# Redesigning a minibinder for a DUF3168 protein, swap by swap

The target is a DUF3168 domain-containing protein from Methanosarcinaceae, possibly just one domain of it: MTSVHGALRNLLLQDSSVADLISDRIYPLRLPLDCQMPAISIHKISNPIDHVTGFATPRYQFSCWSGTYAQVQQLSDAVIECLNRYKGVADGNPIKQIAYLDSHDAIEDGSGIFHIPIDFKIIHMR

The starting design is a 90-residue minibinder: DSLSEASKKVSPEVKEKIEEIAKKVNEDNIEKTVKEVKKLIKENPSIKKRDIAVAFLLTFLDLPDFDEGNGGAEIFLKLLRKLTKLVKAQ

A model of the two together, with the target as the first chain:
């Protein structure tokens, strides 16, 4: 069984609206030094597991990065359209629902790089 | 799939009642919903509490109008917490 992280990465890379913007530039936690834009970083904020029912409901953050506000908005919209309300088997992981929670605009001081972190809940059974 | 396997662990009668309860769920009746599931569990002592709770949760997730807006996931998470407490209780 592959990881939920890897499954989510592959869902994004299979979506043409996302892949046309980022190519394969998805990274865990933070971007590489001098990373080309736009790009995505992914991290797991929490992973509550209900051992009685077998449901796990991790919270993941998908951070969209770009040097322009227009492009980071385009990327964030594509990520939301790709993932929100997804239901299916992703890399052997039966996902019951991916649910959009929240997002907000940010800009990195000193660099001028635009950042939109997007939070999702992933509902699946282990 | 998980719903198909969960449905095998309850009777057809319990499955029907689960579907009726799940269709009525909204943000205003979560406590009433938990009470209805508790009643269903008590009425069917030969079926594991966990199996009824899991079948209910999967049925709710599978409703065609579950994901209208963002409220369905929030309701699901509240139901998950409350039904887990119910299954653990004597």
């Amino acid at each position: 069984m592959t990881s939920v992280h890897g499954a989510l990465r592959n869902l994004l890379l299979q979506d043409s609206s996302v892949a046309d913007l980022i190519s394969d530039r998805i990274y865990p936690l933070r971007l590489p030094l001098d990373c080309q834009m736009p790009a995505i970083s992914i991290h797991k904020i929490s992973n509550p597991i209900d051992h009685v029912t077998g449901f796990a409901t991790p919270r993941y953050q998908f951070s969209c990065w770009s040097g322009t506000y227009a492009q980071v908005q385009q990327l964030s919209d594509a990520v939301i359209e790709c993932l929100n309300r997804y239901k299916g088997v992703a890399d052997g992981n039966p996902i019951k629902q991916i649910a959009y929670l929240d997002s907000h605009d940010a800009i990195e001081d000193g660099s001028g790089i635009f950042h939109i972190p997007i939070d999702f809940k992933i509902i699946h059974m282990r | 799939d998980s719903l198909s396997e969960a449905s095998k662990k309850v009777s057809p009668e319990v499955k029907e009642k689960i579907e009726e309860i799940a269709k009525k769920v909204n943000e205003d009746n979560i406590e009433k919903t938990v009470k209805e599931v508790k009643k269903l569990i008590k009425e069917n002592p030969s079926i594991k509490k966990r199996d009824i709770a899991v079948a209910f949760l999967l049925t709710f997730l599978d409703l065609p109008d579950f994901d209208e807006g963002n409220g369905g996931a929030e309701i699901f998470l509240k139901l998950l917490r409350k039904l887990t407490k119910l299954v653990k209780a004597q």

The target's site combines strand residues, including K96, Q97, A99, K121 and I123, with loop residues, including D50, V52, T53, F55, R85 and M125. The binder meets it mainly with helix 4, helix 5 and the loop between them.

All structures and outcomes here are computed predictions, not measurements. Each variant is built on, and compared with, the best design so far, called the working design.

## K88->I

Problem: Binder K88, on helix 5, lies against target V52. What does K88->I do?

Solution: The swap is predicted to be harmless, with no clear benefit. Isoleucine touches V52 as lysine does, suggesting that a hydrocarbon surface is enough here. The working design keeps K88.

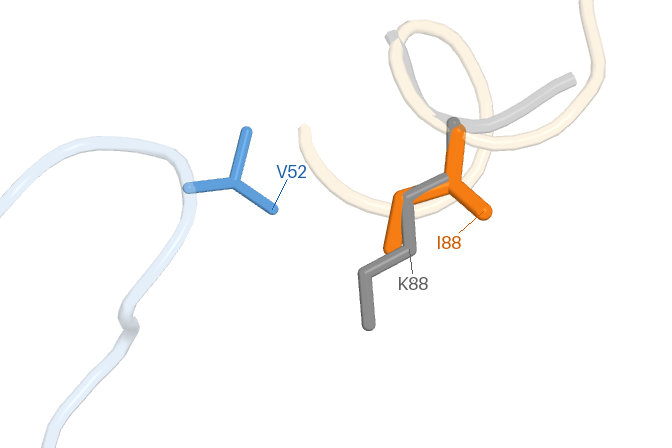
K88->I beside target V52, with the old side chain gray, the new one orange and target residues blue. In every panel, a dashed line is a polar contact in that particular model; only those that persist from model to model count as bonds in the text.

## L57->Y

Problem: Binder L57, on helix 4, rests on target F55. How does L57->Y fare?

Solution: The modelled interface deteriorates sharply. Tyrosine reaches target T53 as well as F55, and new contacts appear at binder L3 and R50. However, binder L58 loses target F55 and M125, and binder L80 loses target T53. The bulky ring probably crowds its neighbors out of place. L57 stays.

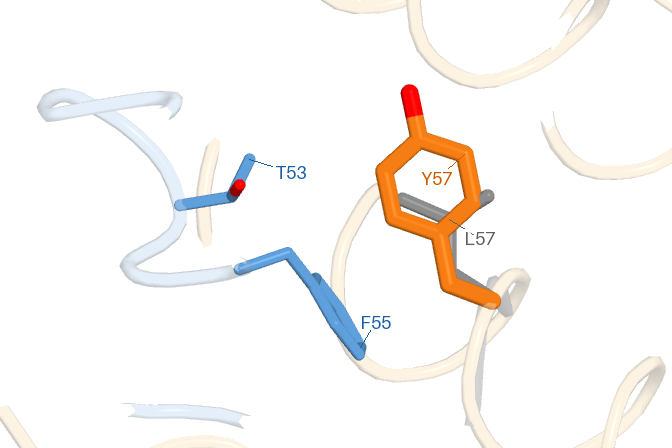
L57->Y with target T53 and F55.

## S4->E/E68->Q/A73->L

Problem: Binder S4 makes no steady contact, loop residue E68 grazes target R85, and A73 on helix 5 grazes target A99. What follows from S4->E/E68->Q/A73->L?

Solution: This is a predicted gain. L73 nestles against target A99, K121 and I123, plausibly filling space that alanine leaves empty. Q68 hydrogen-bonds to target N84 and lies against R85 and A99, while E4 has no steady partner.

Elsewhere, binder R50 gains a hydrogen bond to the backbone of target V52, and binder D67 stops packing against target R85. No single swap can be credited, and all three enter the working design.

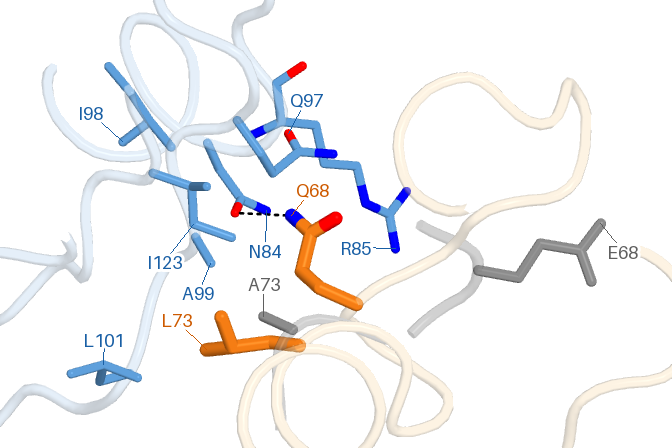
A73->L and E68->Q among target N84, R85, Q97, A99 and I123.

## Q68->A

Problem: Binder Q68 now hydrogen-bonds to target N84. What happens with Q68->A?

Solution: The modelled interface improves. Alanine gives up glutamine's contacts, but sits against target Q97 and hydrogen-bonds to it through its own backbone. Binder D62 gains a salt bridge with target K96, and binder F66 reaches target I123. A smaller side chain seems to let the loop settle more snugly. A68 joins the working design.

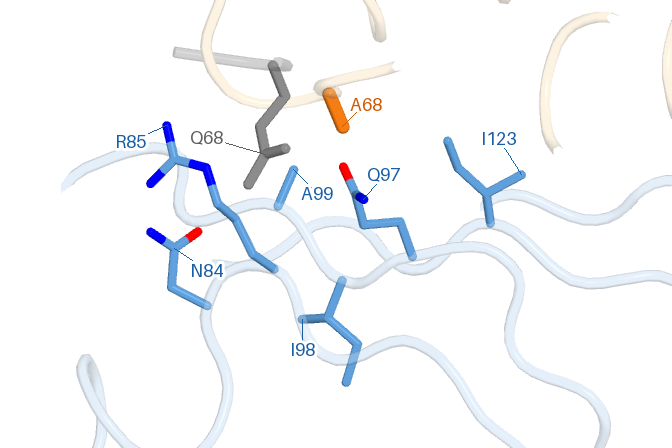
Q68->A near target N84, R85, Q97 and A99.

## T84->D

Problem: Binder T84, on helix 5, hydrogen-bonds to target D50 and touches both D50 and V52. What is the effect of T84->D?

Solution: The predicted effect is negative. Only the V52 contact survives. Threonine's hydroxyl can donate a hydrogen bond to D50, whereas a charged aspartate cannot and probably repels it. The swap is dropped.

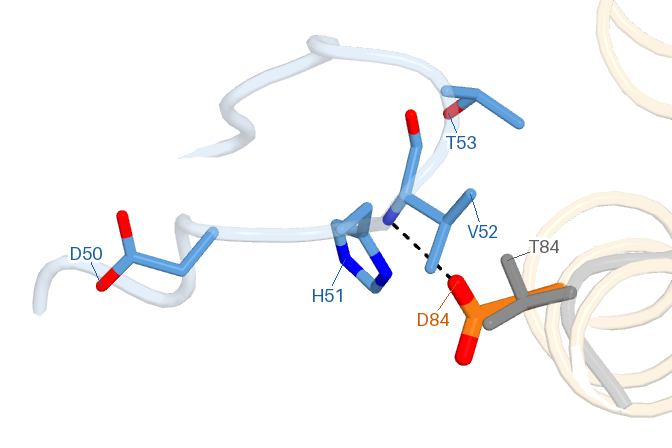
T84->D beside target D50, H51, V52 and T53.

## F66->M

Problem: Binder loop residue F66 covers target Q97 and I123. How does F66->M compare?

Solution: It brings a predicted loss. Methionine only brushes Q97 and misses I123. Binder A68 trades its packing on target Q97 for A99, and the salt bridge from binder D62 to target K96 disappears. The broad, rigid ring may brace this loop better than a flexible chain can. F66 remains.

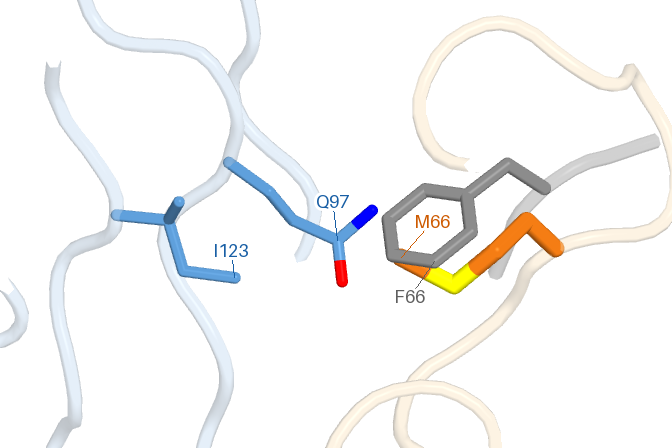
F66->M with target Q97 and I123.

## R50->Y/L61->I/L73->Q

Problem: On binder helix 4, R50 hydrogen-bonds to the backbone of target V52 and T53, and L61 touches target F55, K96 and I123. Binder L73 lies on target K121 and I123. What comes of R50->Y/L61->I/L73->Q?

Solution: The result is a large predicted loss. Y50 lies against target V52 and T53 but keeps the backbone hydrogen bond only with T53. I61 loses target F55, though its backbone bonds to target K87. Q73 retains leucine's partners and adds a hydrogen bond to the backbone of target K121, while binder F66 loses target I123.

Poorer hydrophobic packing around target F55 and I123 is a plausible cause, but the swaps cannot be judged separately. None is kept.

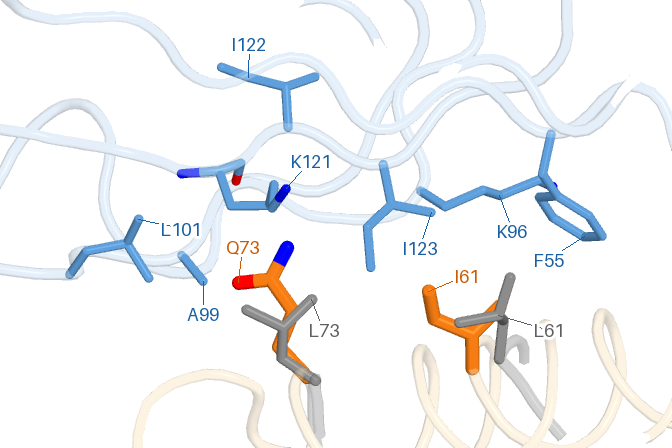
L73->Q and L61->I among target F55, K96, K121 and I123.

## F76->L

Problem: Binder F76, on helix 5, spans target F55 and I123. What does F76->L change?

Solution: This swap is predicted to be harmful. Leucine holds I123 but loses F55. It is still hydrophobic, so the likely shortfall is in reach and ring-to-ring packing. The working design retains F76.

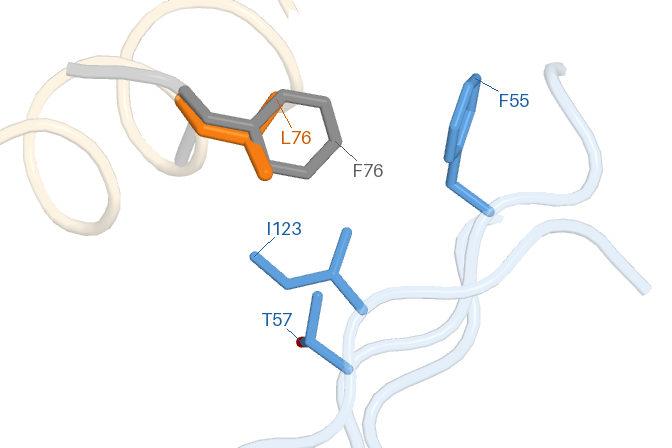
F76->L with target F55, T57 and I123.

## L77->M

Problem: Binder L77, next along helix 5, touches target T57. How does L77->M turn out?

Solution: The predicted effect is neutral. Methionine keeps the T57 contact, so either nonpolar chain appears to serve. Binder F66 loses target I123, evidently at little cost here. L77 stays.

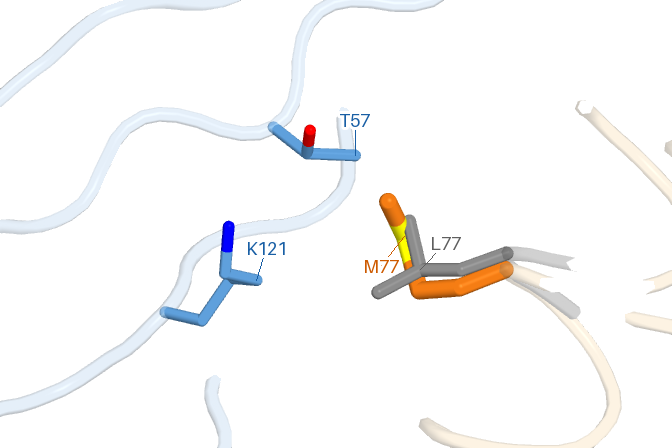
L77->M near target T57 and K121.

## S46->G/G69->S/T84->S

Problem: In the binder's loops, S46 has no steady contact and G69 skims target R85 and Q97. Binder T84 bonds to target D50. What results from S46->G/G69->S/T84->S?

Solution: The predicted effect is positive. S69 hydrogen-bonds to target R85 and touches A99. S84 sheds threonine's packing but preserves the hydroxyl and its bond to target D50. G46 makes no steady contact.

The new link to R85 is a tempting explanation, although this variant does not isolate it. All three swaps pass into the working design.

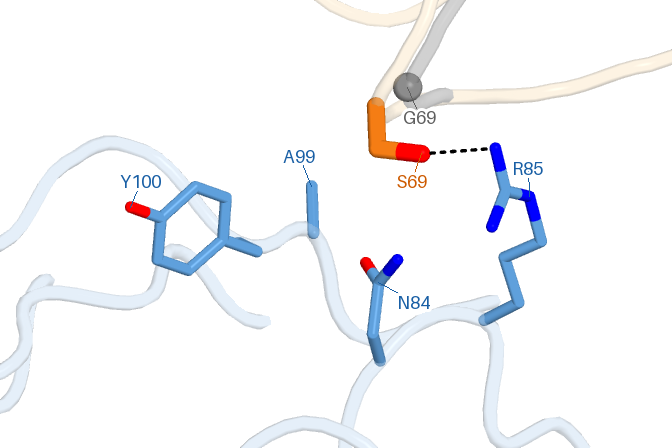
G69->S near target N84, R85, A99 and Y100.

## L80->V

Problem: Binder L80, on helix 5, touches target D50, T53 and F55. What does L80->V do?

Solution: The modelled interface holds about steady. Valine reaches only D50, but binder L57 picks up target T53 and binder S84 picks up target V52. Those neighbors may compensate for the shorter chain. The working design keeps L80.

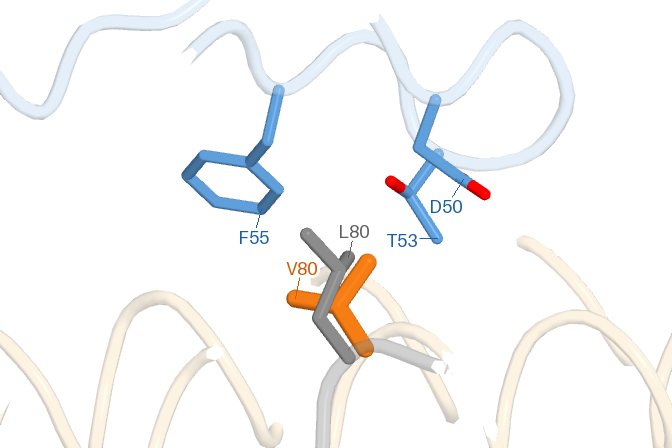
L80->V with target D50, T53 and F55.

## V54->A

Problem: Binder V54, on helix 4, sits against target T53 and M125. How does V54->A fare?

Solution: The modelled interface deteriorates. Alanine loses both partners, and binder R50 loses its bond to the backbone of target T53. Binder S69 leaves target A99 and merely touches R85 without hydrogen-bonding, while binder S84 gains target V52. Valine's branches probably fill a gap and help seat the helix, so V54 is retained.

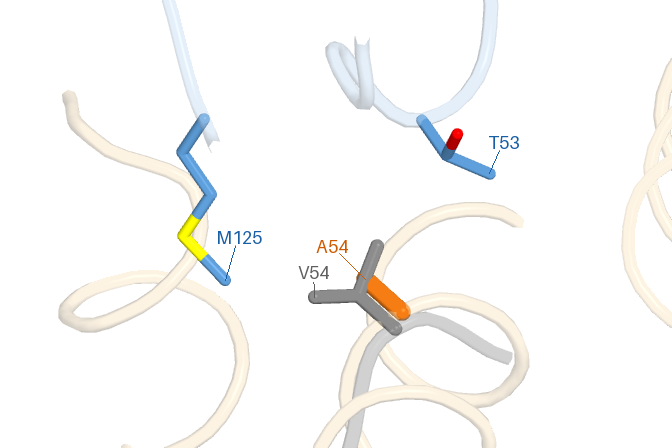
V54->A beside target T53 and M125.

## L58->M

Problem: Binder L58, on helix 4, meets target F55, K96 and M125. What follows from L58->M?

Solution: The exchange is predicted to be harmless. Methionine, similar in size and also nonpolar, keeps the same partners. With no clear advantage to changing, L58 stays.

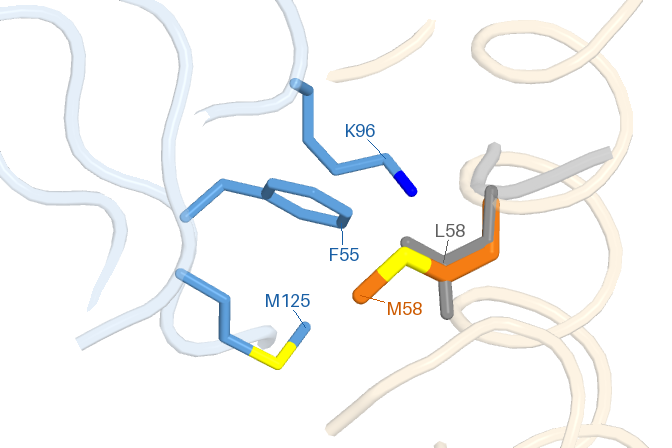
L58->M among target F55, K96 and M125.

## D1->Y/V54->N/A68->T

Problem: Binder D1 grazes target K96, binder V54 lies on target T53 and M125, and binder A68 on target Q97. What is the effect of D1->Y/V54->N/A68->T?

Solution: The predicted effect is strongly negative, although each new residue adds contacts. Y1 touches target M125 and bonds through its backbone to K96. N54 adds a hydrogen bond to the backbone of target T53. T68 hydrogen-bonds to target Q97 and also touches A99. Binder L77 reaches target K121.

Meanwhile, binder R50 loses its bond to target T53, binder F66 loses target I123, and binder S69 loses target A99. Burying a polar group at 54 or crowding the loop at 68 could be responsible, but the contacts do not settle it. The variant is set aside.

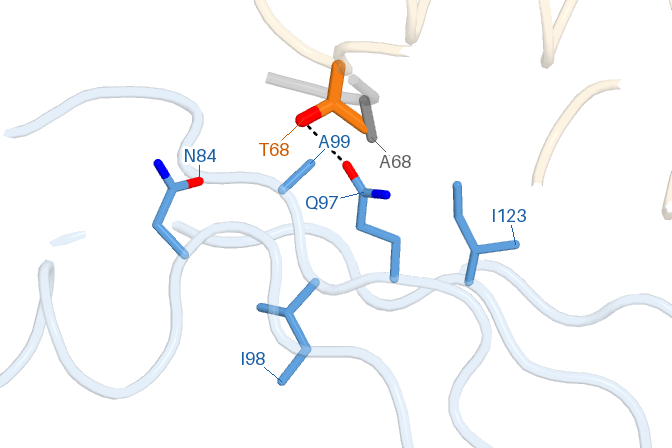
A68->T near target N84, Q97, A99 and I123.

## R50->P/F66->M/S84->G

Problem: Binder R50 bonds to the target backbone, F66 covers target Q97 and I123, and S84 bonds to target D50. What happens with R50->P/F66->M/S84->G?

Solution: The combination is predicted to be very harmful. P50 touches target V52 without arginine's hydrogen bonds, and proline may also distort helix 4. G84 has no hydroxyl for target D50, and M66 again only brushes target Q97.

Binder A68 shifts from target Q97 to A99, which binder S69 loses, and binder S2 gains a bond to target K96. F66->M is already a predicted loss alone, but each swap's share here is unknown. The working design is unchanged.

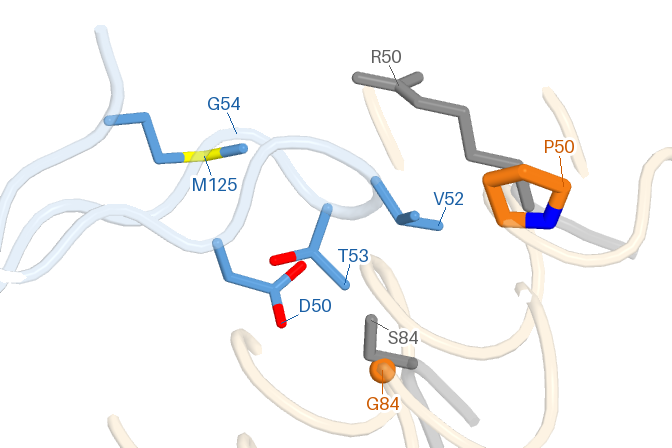
R50->P and S84->G around target D50, V52, T53, G54 and M125.

## D28->K/K35->E/S69->K

Problem: Binder D28, in a loop, and K35, on helix 3, have no steady target contacts, while S69 meets target R85 and A99. What does D28->K/K35->E/S69->K bring?

Solution: A predicted loss follows. None of the new residues holds a steady contact, so serine's links vanish. Binder F66 also loses target I123, and binder A68 its backbone bond to target Q97. Lysine is probably too long and too positive to sit beside R85, though the other swaps may contribute. All are discarded.

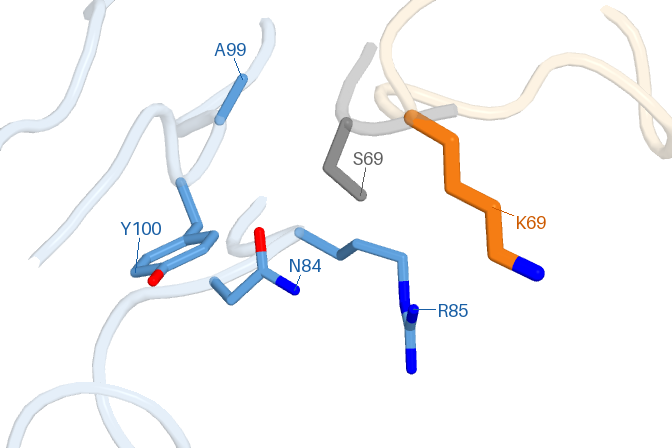
S69->K near target N84, R85, A99 and Y100.

## E16->K/L80->K/K88->L

Problem: Binder E16, on helix 2, has no steady contact, L80 touches target D50, T53 and F55, and K88 touches target V52. How does E16->K/L80->K/K88->L compare?

Solution: The modelled interface deteriorates. K80 forms a salt bridge with target D50 and keeps F55, but loses T53. L88 still touches target V52, and K16 has no steady partner. Binder L57 and S84 gain target T53 and V52, respectively, while binder L58 loses target K96 and binder S69 loses target R85 and A99.

Valine at 80 also loses T53 without a predicted penalty, so the cost may lie in placing a charge beside F55, or in the other swaps. None is adopted.

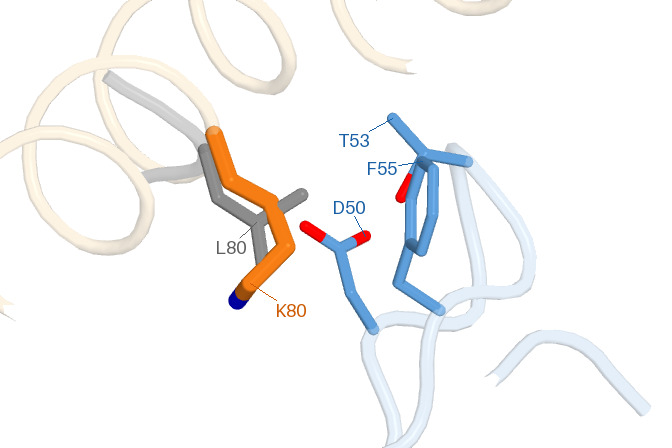
L80->K with target D50, T53 and F55.

## The final design

The best design overall carries S4->E/S46->G/E68->A/G69->S/A73->L/T84->S. It shows a large predicted gain over the start, and its interface is modelled with confidence.

Its sequence is: DSLEEASKKVSPEVKEKIEEIAKKVNEDNIEKTVKEVKKLIKENPGIKKRDIAVAFLLTFLDLPDFDASNGGLEIFLKLLRKLSKLVKAQ

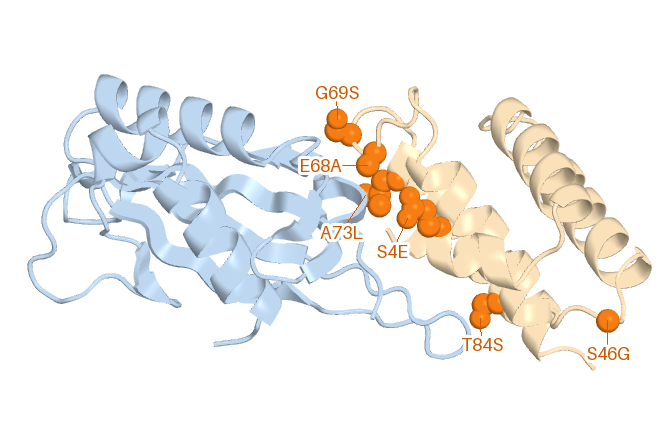
The final complex, with the target pale blue, the binder pale orange and side chains that differ from the start as orange spheres.

## What the predictions favor

The predictions favor a well-fitted hydrophobic cover over target F55, I123 and M125. On the binder, that means aromatic rings at 66 and 76, valine rather than alanine at 54, and medium-sized nonpolar chains at 57, 58, 61 and 73, although the evidence for 61 and 73 comes from combined swaps. There is some latitude: methionine is tolerated at 58 and 77, valine at 80 and isoleucine at 88.

Around that core, the favored designs use a hydroxyl at binder 84 for target D50, and arginine at binder 50 for the backbone of target V52 and T53. Small loop residues suit the other edge, with binder A68 against target Q97, and binder S69 joining D67 at target R85.

The predictions argue against a bulky ring at binder 57, an acid at 84, and trimming 54 or replacing the rings at 66 and 76. Less certainly, they disfavor lysine at 69 or 80 and the loss of R50. A new hydrogen bond or salt bridge is no assurance of a predicted gain, especially when neighboring contacts give way.